Nanobody variants against an ASCH domain-containing protein from Fibrobacter

Target sequence: MKEILMSIHHKWAEMIYSGEKTLELRKTAPKALDGDGLKVYLYDTDLKSITGVIYVNFYHEITEITPKIVENSCVSLDEIEKYKAKGRGKLYGWEICGVDEYGPDWLYPEDLHIRRAPQSWQFVR

Starting nanobody, numbered sequentially like the target: QVQLQESGGGLVQAGGSLRLSCAASGSISSNYWMTWYRQAPGKQREWVATMSSGGSTAYASSVEGRFTLSRDNAKNTVYLQMNSLKPEDTAVYYCNLVEGPDFYWGQGTQVTVSS

In silico complex, binder last:
């Protein structure tokens, strides 16, 4: 699996780890999944730590915001619309198939040989 | 169009082993992801293990080292070998198959681990 470091606010990370949030919304996505998907380290921007990982098996451009997208993302329709409208109006859904929250031994970007967390996401070398 | 059948659940003593099977039938390519989830009474469904279409595996920390995925592509079947079972592994185990945008769920198989 290709590895990614993704920055996320604590509120959304908690909903992912609880299993409530199965869809992460971003303005971009990688160009290709070659069948192996993504292992995504979650950098909690409030705790300033990598608090766990998620596994993404599928992502797609969202052109219509359905009730299922609202439910699975745990983001209100109004907030999704505001987010989608930023920039060039593109929105991507990253489908979460696996979630592994770390115990008390969190990681940090330097453990992945990254100087600082990205604004959104980046590949891990 | 795709149907999933889990099997292999049952009652086992703590420390014992079970092997779960998830068999896919219908029109399916070899490019699918198979994931096991489990749900104990009164709890939210939790992720257990996943096998990518490329054959890579990942496991939840609670089961890593005890559970092993394998695949028989000729039978479109993924196996979950569960060793060193604990009472906290007691749950209904569900398989999930993802092929592109399509998602399929099995009916679940009960696993009960007694002390």
């Amino acid at each position: 699996m290709k590895e990614i470091l993704m920055s996320i606010h604590h509120k959304w990370a908690e909903m992912i780890y609880s299993g409530e949030k199965t869809l992460e919304l971003r303005k971009t996505a990688p160009k290709a999944l070659d069948g192996d998907g993504l292992k995504v380290y979650l950098y909690d921007t409030d705790l300033k730590s990598i608090t766990g990982v998620i596994y993404v098996n599928f992502y797609h451009e969202i052109t219509e915001i359905t009730p299922k997208i609202v439910e699975n993302s745990c983001v209100s329709l109004d907030e999704i619309e505001k987010y989608k409208a930023k920039g060039r109006g593109k929105l991507y859904g990253w489908e979460i198939c696996g979630v592994d929250e770390y115990g008390p031994d969190w990681l940090y970007p330097e453990d992945l040989h990254i100087r600082r967390a990205p604004q959104s996401w980046q590949f891990v070398r | 169009q795709v149907q999933l059948q889990e099997s292999g659940g049952g009652l086992v003593q703590a420390g014992g082993s079970l092997r779960l099977s998830c068999a896919a039938s219908g029109s399916i390519s070899s490019n699918y992801w198979m994931t096991w989830y489990r749900q104990a009474p009164g709890k939210q469904r939790e992720w257990v293990a996943t096998m990518s279409s490329g054959g890579s595996t990942a496991y939840a920390s609670s089961v890593e080292g005890r559970f092993t995925l394998s695949r028989d592509n000729a039978k479109n079947t993924v196996y979950l070998q569960m060793n060193s079972l604990k009472p906290e592994d007691t749950a209904v185990y569900y398989c999930n198959l993802v092929e592109g945008p399509d998602f399929y769920w099995g009916q679940g198989t009960q696993v009960t681990v007694s002390s």

All structures and binding effects described here are predicted by computation, and none has been measured.

What happens when S52H and S56R enter CDR2 of the starting nanobody, the first template? The variant underperforms badly in silico and is dropped. In the template, both serines hydrogen-bond to target D36, and S56 also rests against target M1. The variant has no reliable pose, so its contacts are unknown, but two larger side chains may crowd the aspartate despite arginine's complementary charge.

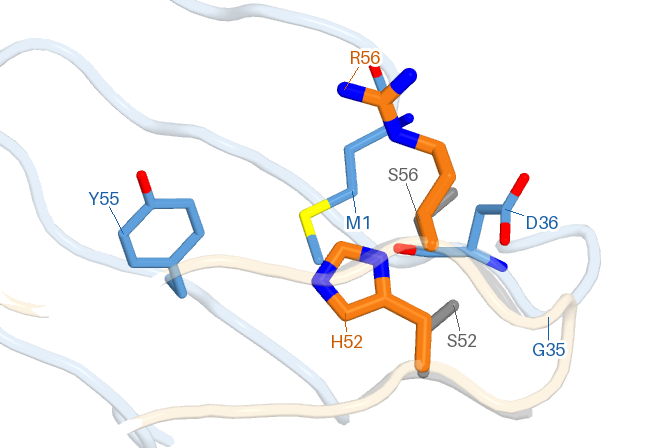
S52H and S56R, overlaid on the earlier pose near target M1, G35, D36 and Y55, with old side chains gray, new ones orange and target residues blue. Only one of the repeated predictions is pictured each time, with dashes for its possible hydrogen bonds; the text follows the consensus of the predictions, so the two can differ.

How does S56N fare with the CDR3 substitution F103L? The modelled interface deteriorates sharply, and the template stays. The pair replaces a hydroxyl bonded to target D36 and a ring lying against target E95. Asparagine can also donate hydrogen bonds, though with a different reach. No dependable pose emerges, and neither substitution can be blamed alone.

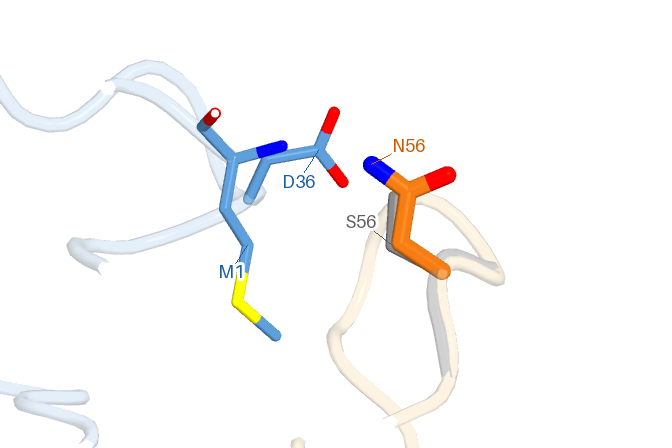
S56N, overlaid on the earlier pose beside target M1 and D36.

What comes of pairing S52A with P101S in CDR3? The variant performs about level with the template in silico and is not adopted. Alanine gives up the hydrogen bond to target D36 but still packs there, now joined by binder S56. S101 only grazes target F58, where proline sat firmly. Both the bond and the proline contact appear dispensable, unless offsetting effects hide their cost.

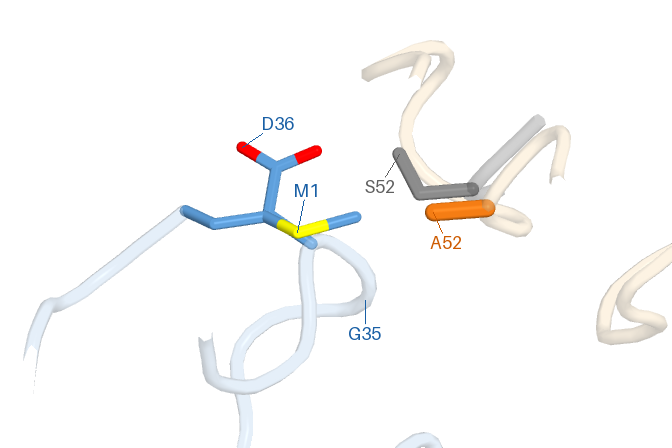
S52A beside target M1, G35 and D36.

What do S52L and the CDR3 substitution V98T do? Together they underperform in silico and are set aside. Leucine trades the hydrogen bond for packing against target M1, D36 and N57, while binder W33 loses M1. T98 lacks even valine's faint contact with target N57. Since alanine is tolerated at binder position 52, bulk seems a likelier problem than the missing bond, though V98T may contribute.

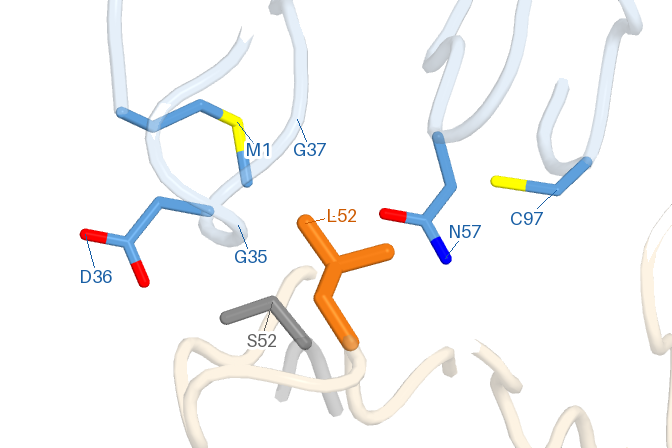
S52L among target M1, G35, D36, G37, N57 and C97.

How does CDR2 respond to G54R with S56G? The modelled interface deteriorates greatly, so the template is unchanged. Binder G54 normally forms a backbone-to-backbone hydrogen bond with target G35, and arginine may disfavor the turn that allows it. Glycine at binder position 56 has no hydroxyl to offer target D36. Without a trustworthy pose, both explanations remain inferences.

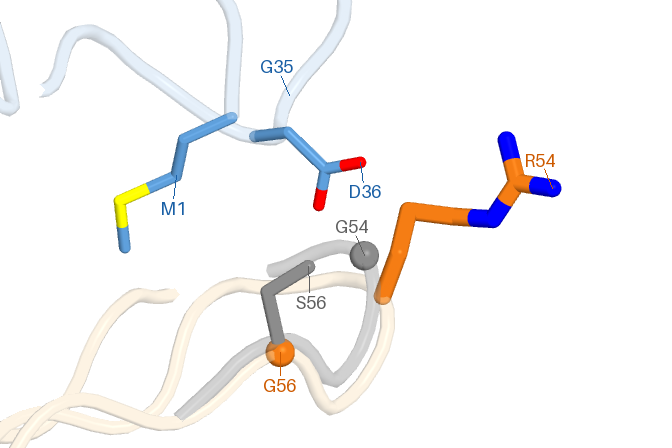
G54R and S56G, overlaid on the earlier pose near target M1, G35 and D36.

What about G55D, in the same loop? The modelled interface is essentially unchanged, and the substitution is not kept. The glycine only brushes target D36, and the aspartate makes no lasting contact with the target. This position probably faces solvent enough to hold a negative charge near an acidic patch.

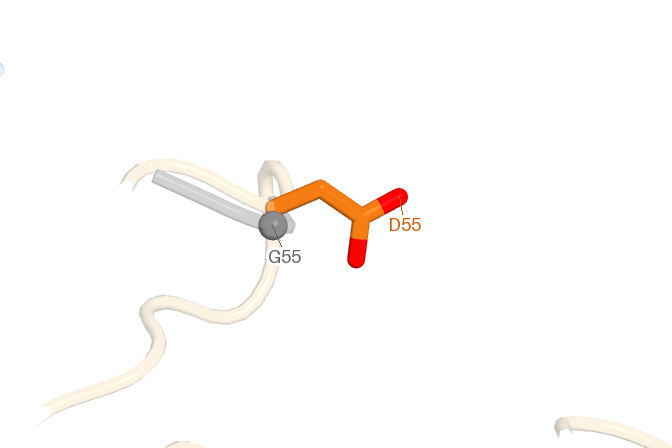
G55D, with no target residue close enough to be drawn.

What does S56Y do on its own? It underperforms in silico and is discarded. Serine's hydrogen bond to target D36 and contact with target M1 give way to a model too uncertain to read. Tyrosine keeps a hydroxyl but holds it far from the backbone. Together with the arginine, asparagine and glycine variants, this suggests that the site needs a hydrogen-bond donor at serine's short reach.

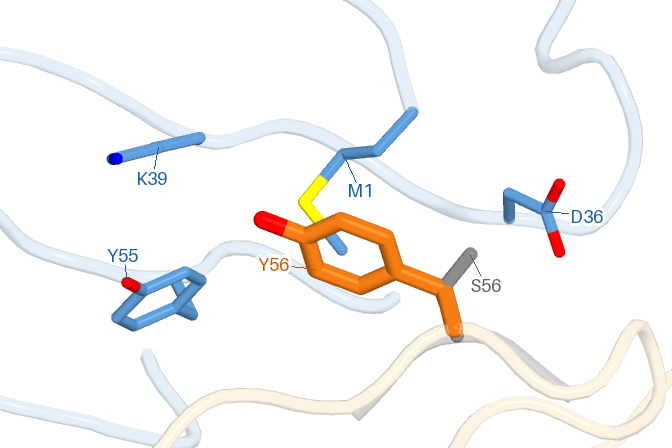
S56Y near target M1, D36, K39 and Y55.

How does the nanobody take T35P, at the end of CDR1? The modelled interface deteriorates, and threonine stays. Either residue makes only glancing contact with target C97, and the losses appear in CDR2. Binder S52 stops packing against target D36, and binder S53 loses its hydrogen bonds to the backbone of target G35. Proline lacks a backbone NH and may distort the strand that supports the neighboring loop.

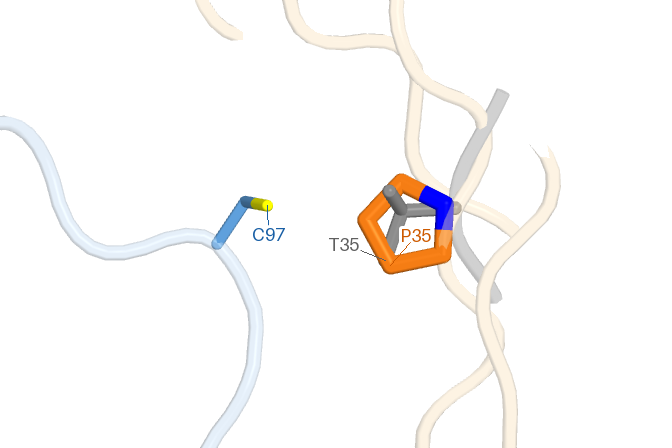
T35P beside target C97.

What follows from combining S52T and A58G in CDR2? This variant underperforms in silico and is not retained. Threonine keeps the hydrogen bond to target D36 but not the packing, and glycine scarcely reaches target Y55, which alanine's methyl pressed against. Binder S53 and G54 lose their backbone-to-backbone bonds with target G35, and binder W33 exchanges target M1 for V56. The loop seems to shift, through either substitution or both.

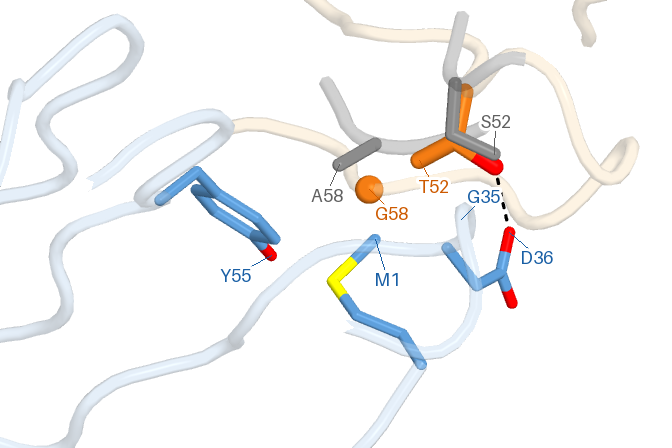
S52T and A58G near target M1, G35, D36 and Y55.

What is the effect of A58F alone? The modelled interface deteriorates severely, and the template stands. Binder A58 fits against target Y55, whereas the phenylalanine variant cannot be placed with confidence. Two aromatic rings can stack well in principle, but this space probably holds little more than a methyl group.

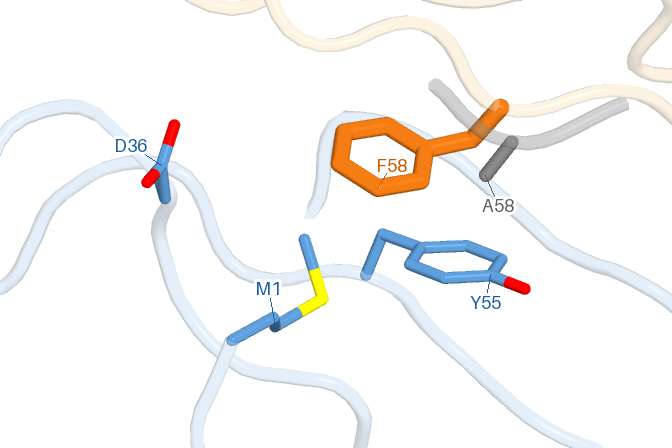
A58F near target M1, D36 and Y55.

How do V98N and P101R in CDR3 compare with the template? The variant outperforms it in silico and becomes the new template. Where valine only skimmed target N57, asparagine packs against target F58 and hydrogen-bonds to target E95. R101 gives up proline's contact with that phenylalanine and finds no steady partner. Binder W33 gains target F58 and binder T50 gains target C97, while binder S56 loses target M1. An amide plausibly suits this partly polar surface, but neither substitution is tested separately.

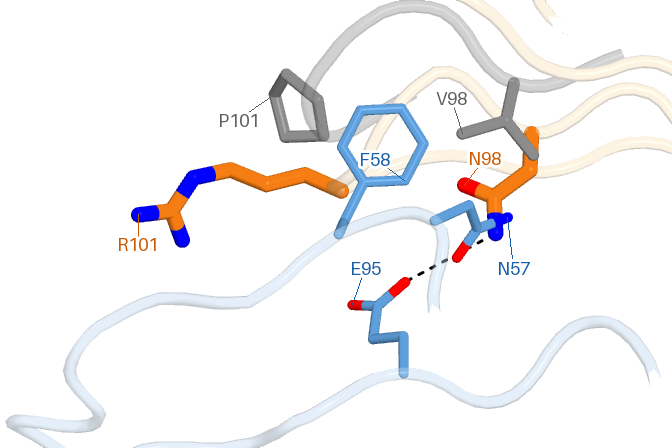
V98N and P101R near target N57, F58 and E95.

What do A58N and F103L do to this template? They underperform by a wide margin in silico, and neither is carried forward. The new asparagine touches target M1 as well as Y55, while leucine loses the contact that binder F103 now makes with target K68. Binder W47 gains packing and a hydrogen bond at target C97, and binder W33 loses target M1. The added contacts do not explain the result, though crowding at binder position 58 would agree with A58F.

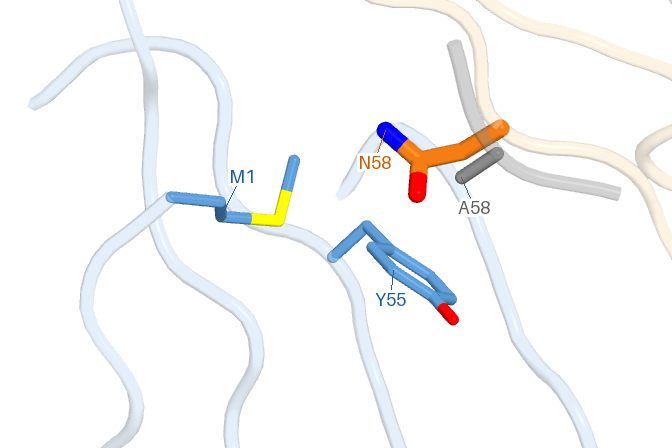
A58N beside target M1 and Y55.

Where does G100F in CDR3 lead? The modelled interface deteriorates, so glycine remains. The glycine lightly touches target F58 and E95, and the much larger phenylalanine only grazes F58. Binder R101 picks up target H60, while binder F103 loses target K68. The ring apparently rearranges the loop without finding a pocket of its own.

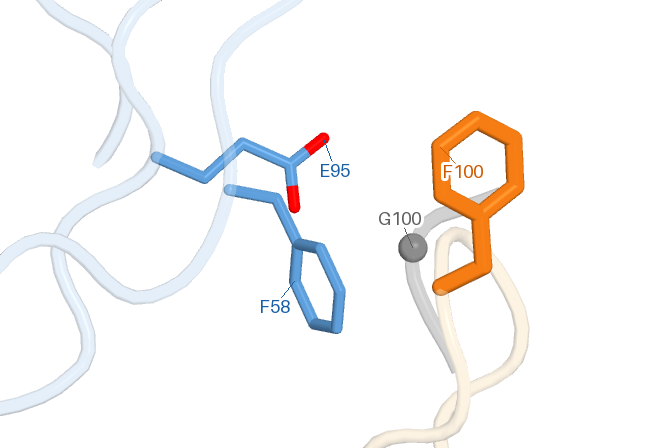
G100F near target F58 and E95.

How does W33S in CDR1 fare alongside A58I? The pair underperforms heavily in silico and is rejected. Tryptophan spans target M1, D36, G37, N57, F58 and C97, whereas serine reaches only N57, with packing and a hydrogen bond. Isoleucine touches target M1 in addition to Y55. Losing the broad ring is probably costly, but other enlargements of binder A58 also fare poorly, so the cause may be shared.

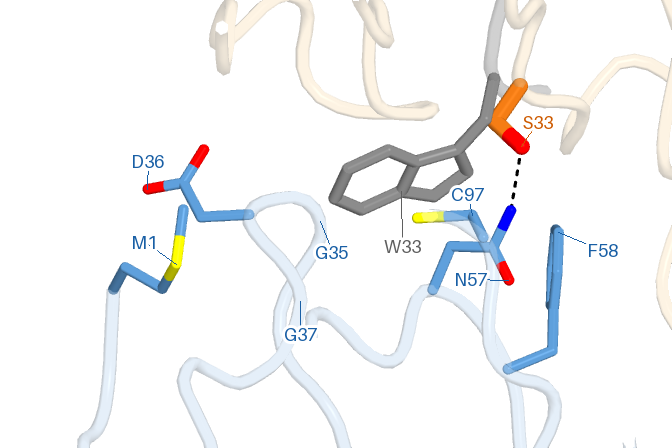
W33S among target M1, G35, D36, G37, N57, F58 and C97.

What happens with N31F and W33V, both in CDR1? The modelled interface deteriorates markedly, and the template is kept. Valine retains only target N57 and F58 from tryptophan's footprint. F31 loses asparagine's slight contacts with target G35 and F58, and framework residue W47 loses target V99. Valine is hydrophobic but likely too short to cover the patch, although N31F may add to the cost.

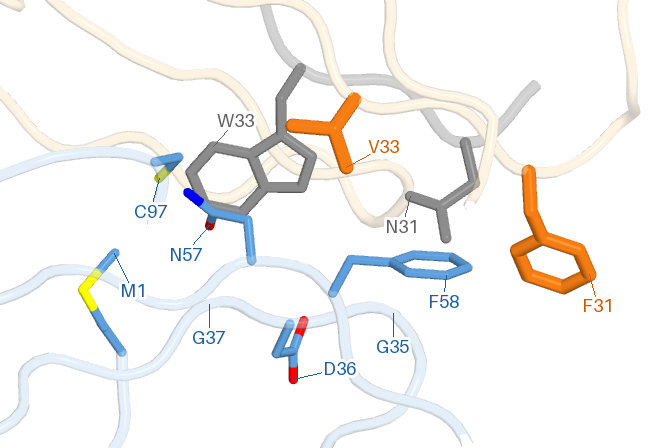
N31F and W33V near target M1, G35, D36, G37, N57, F58 and C97.

What does W33F do by itself? It outperforms the template in silico and is carried forward. Phenylalanine lets go of target M1 and C97 but still covers D36, G37, N57 and F58. Binder N98 gains a hydrogen bond to target N57, while binder W47 loses target V99 and binder F103 loses target K68. Unlike serine or valine, the smaller ring preserves the core of the footprint, and it may let the neighboring asparagine settle more favorably.

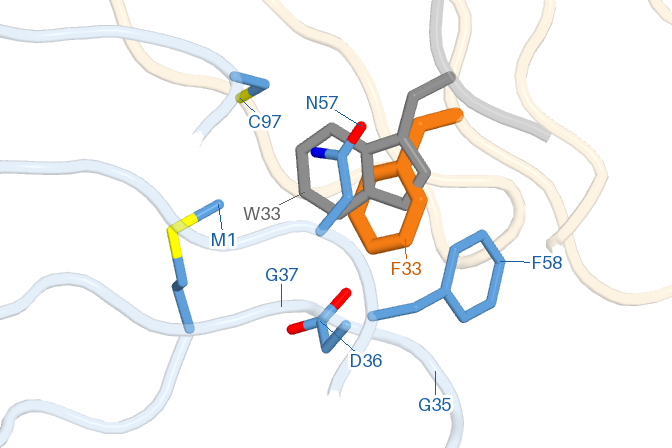
W33F among target M1, G35, D36, G37, N57, F58 and C97.

The best design overall carries W33F, V98N and P101R. It far outperforms the starting nanobody in silico, and its interface is predicted with confidence.

Final sequence: QVQLQESGGGLVQAGGSLRLSCAASGSISSNYFMTWYRQAPGKQREWVATMSSGGSTAYASSVEGRFTLSRDNAKNTVYLQMNSLKPEDTAVYYCNLNEGRDFYWGQGTQVTVSS

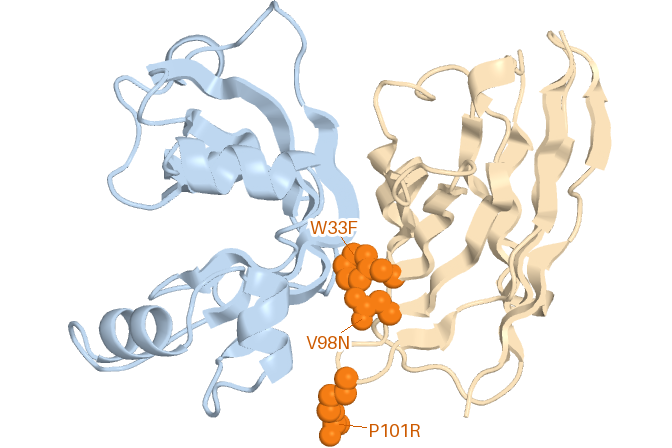
The final complex, with the target pale blue, the binder pale orange and the side chains that differ from the start as orange spheres.

For this target, the predictions favor an aromatic ring at binder position 33, phenylalanine over tryptophan, lying across target D36, G37, N57 and F58. They favor asparagine at binder position 98, bonding to target N57 and packing against target F58, although it only appears together with R101. In CDR2 they favor small residues: S56 bonded to target D36, serine or alanine at position 52 beside the same aspartate, and A58 against target Y55.

The nanobody framework supplies the remaining contacts, none tested by substitution. Its Y37 hydrogen-bonds to the backbone of target C97, its W47 lies against target Y55 and G98, and its S61 hydrogen-bonds to target D100.

The predictions disfavor larger side chains at binder positions 56 and 58, proline at 35 and phenylalanine at 100. On the weaker evidence of paired substitutions, they also argue against bulk at binder positions 52 and 54, glycine at 56 or 58, and small side chains at 33.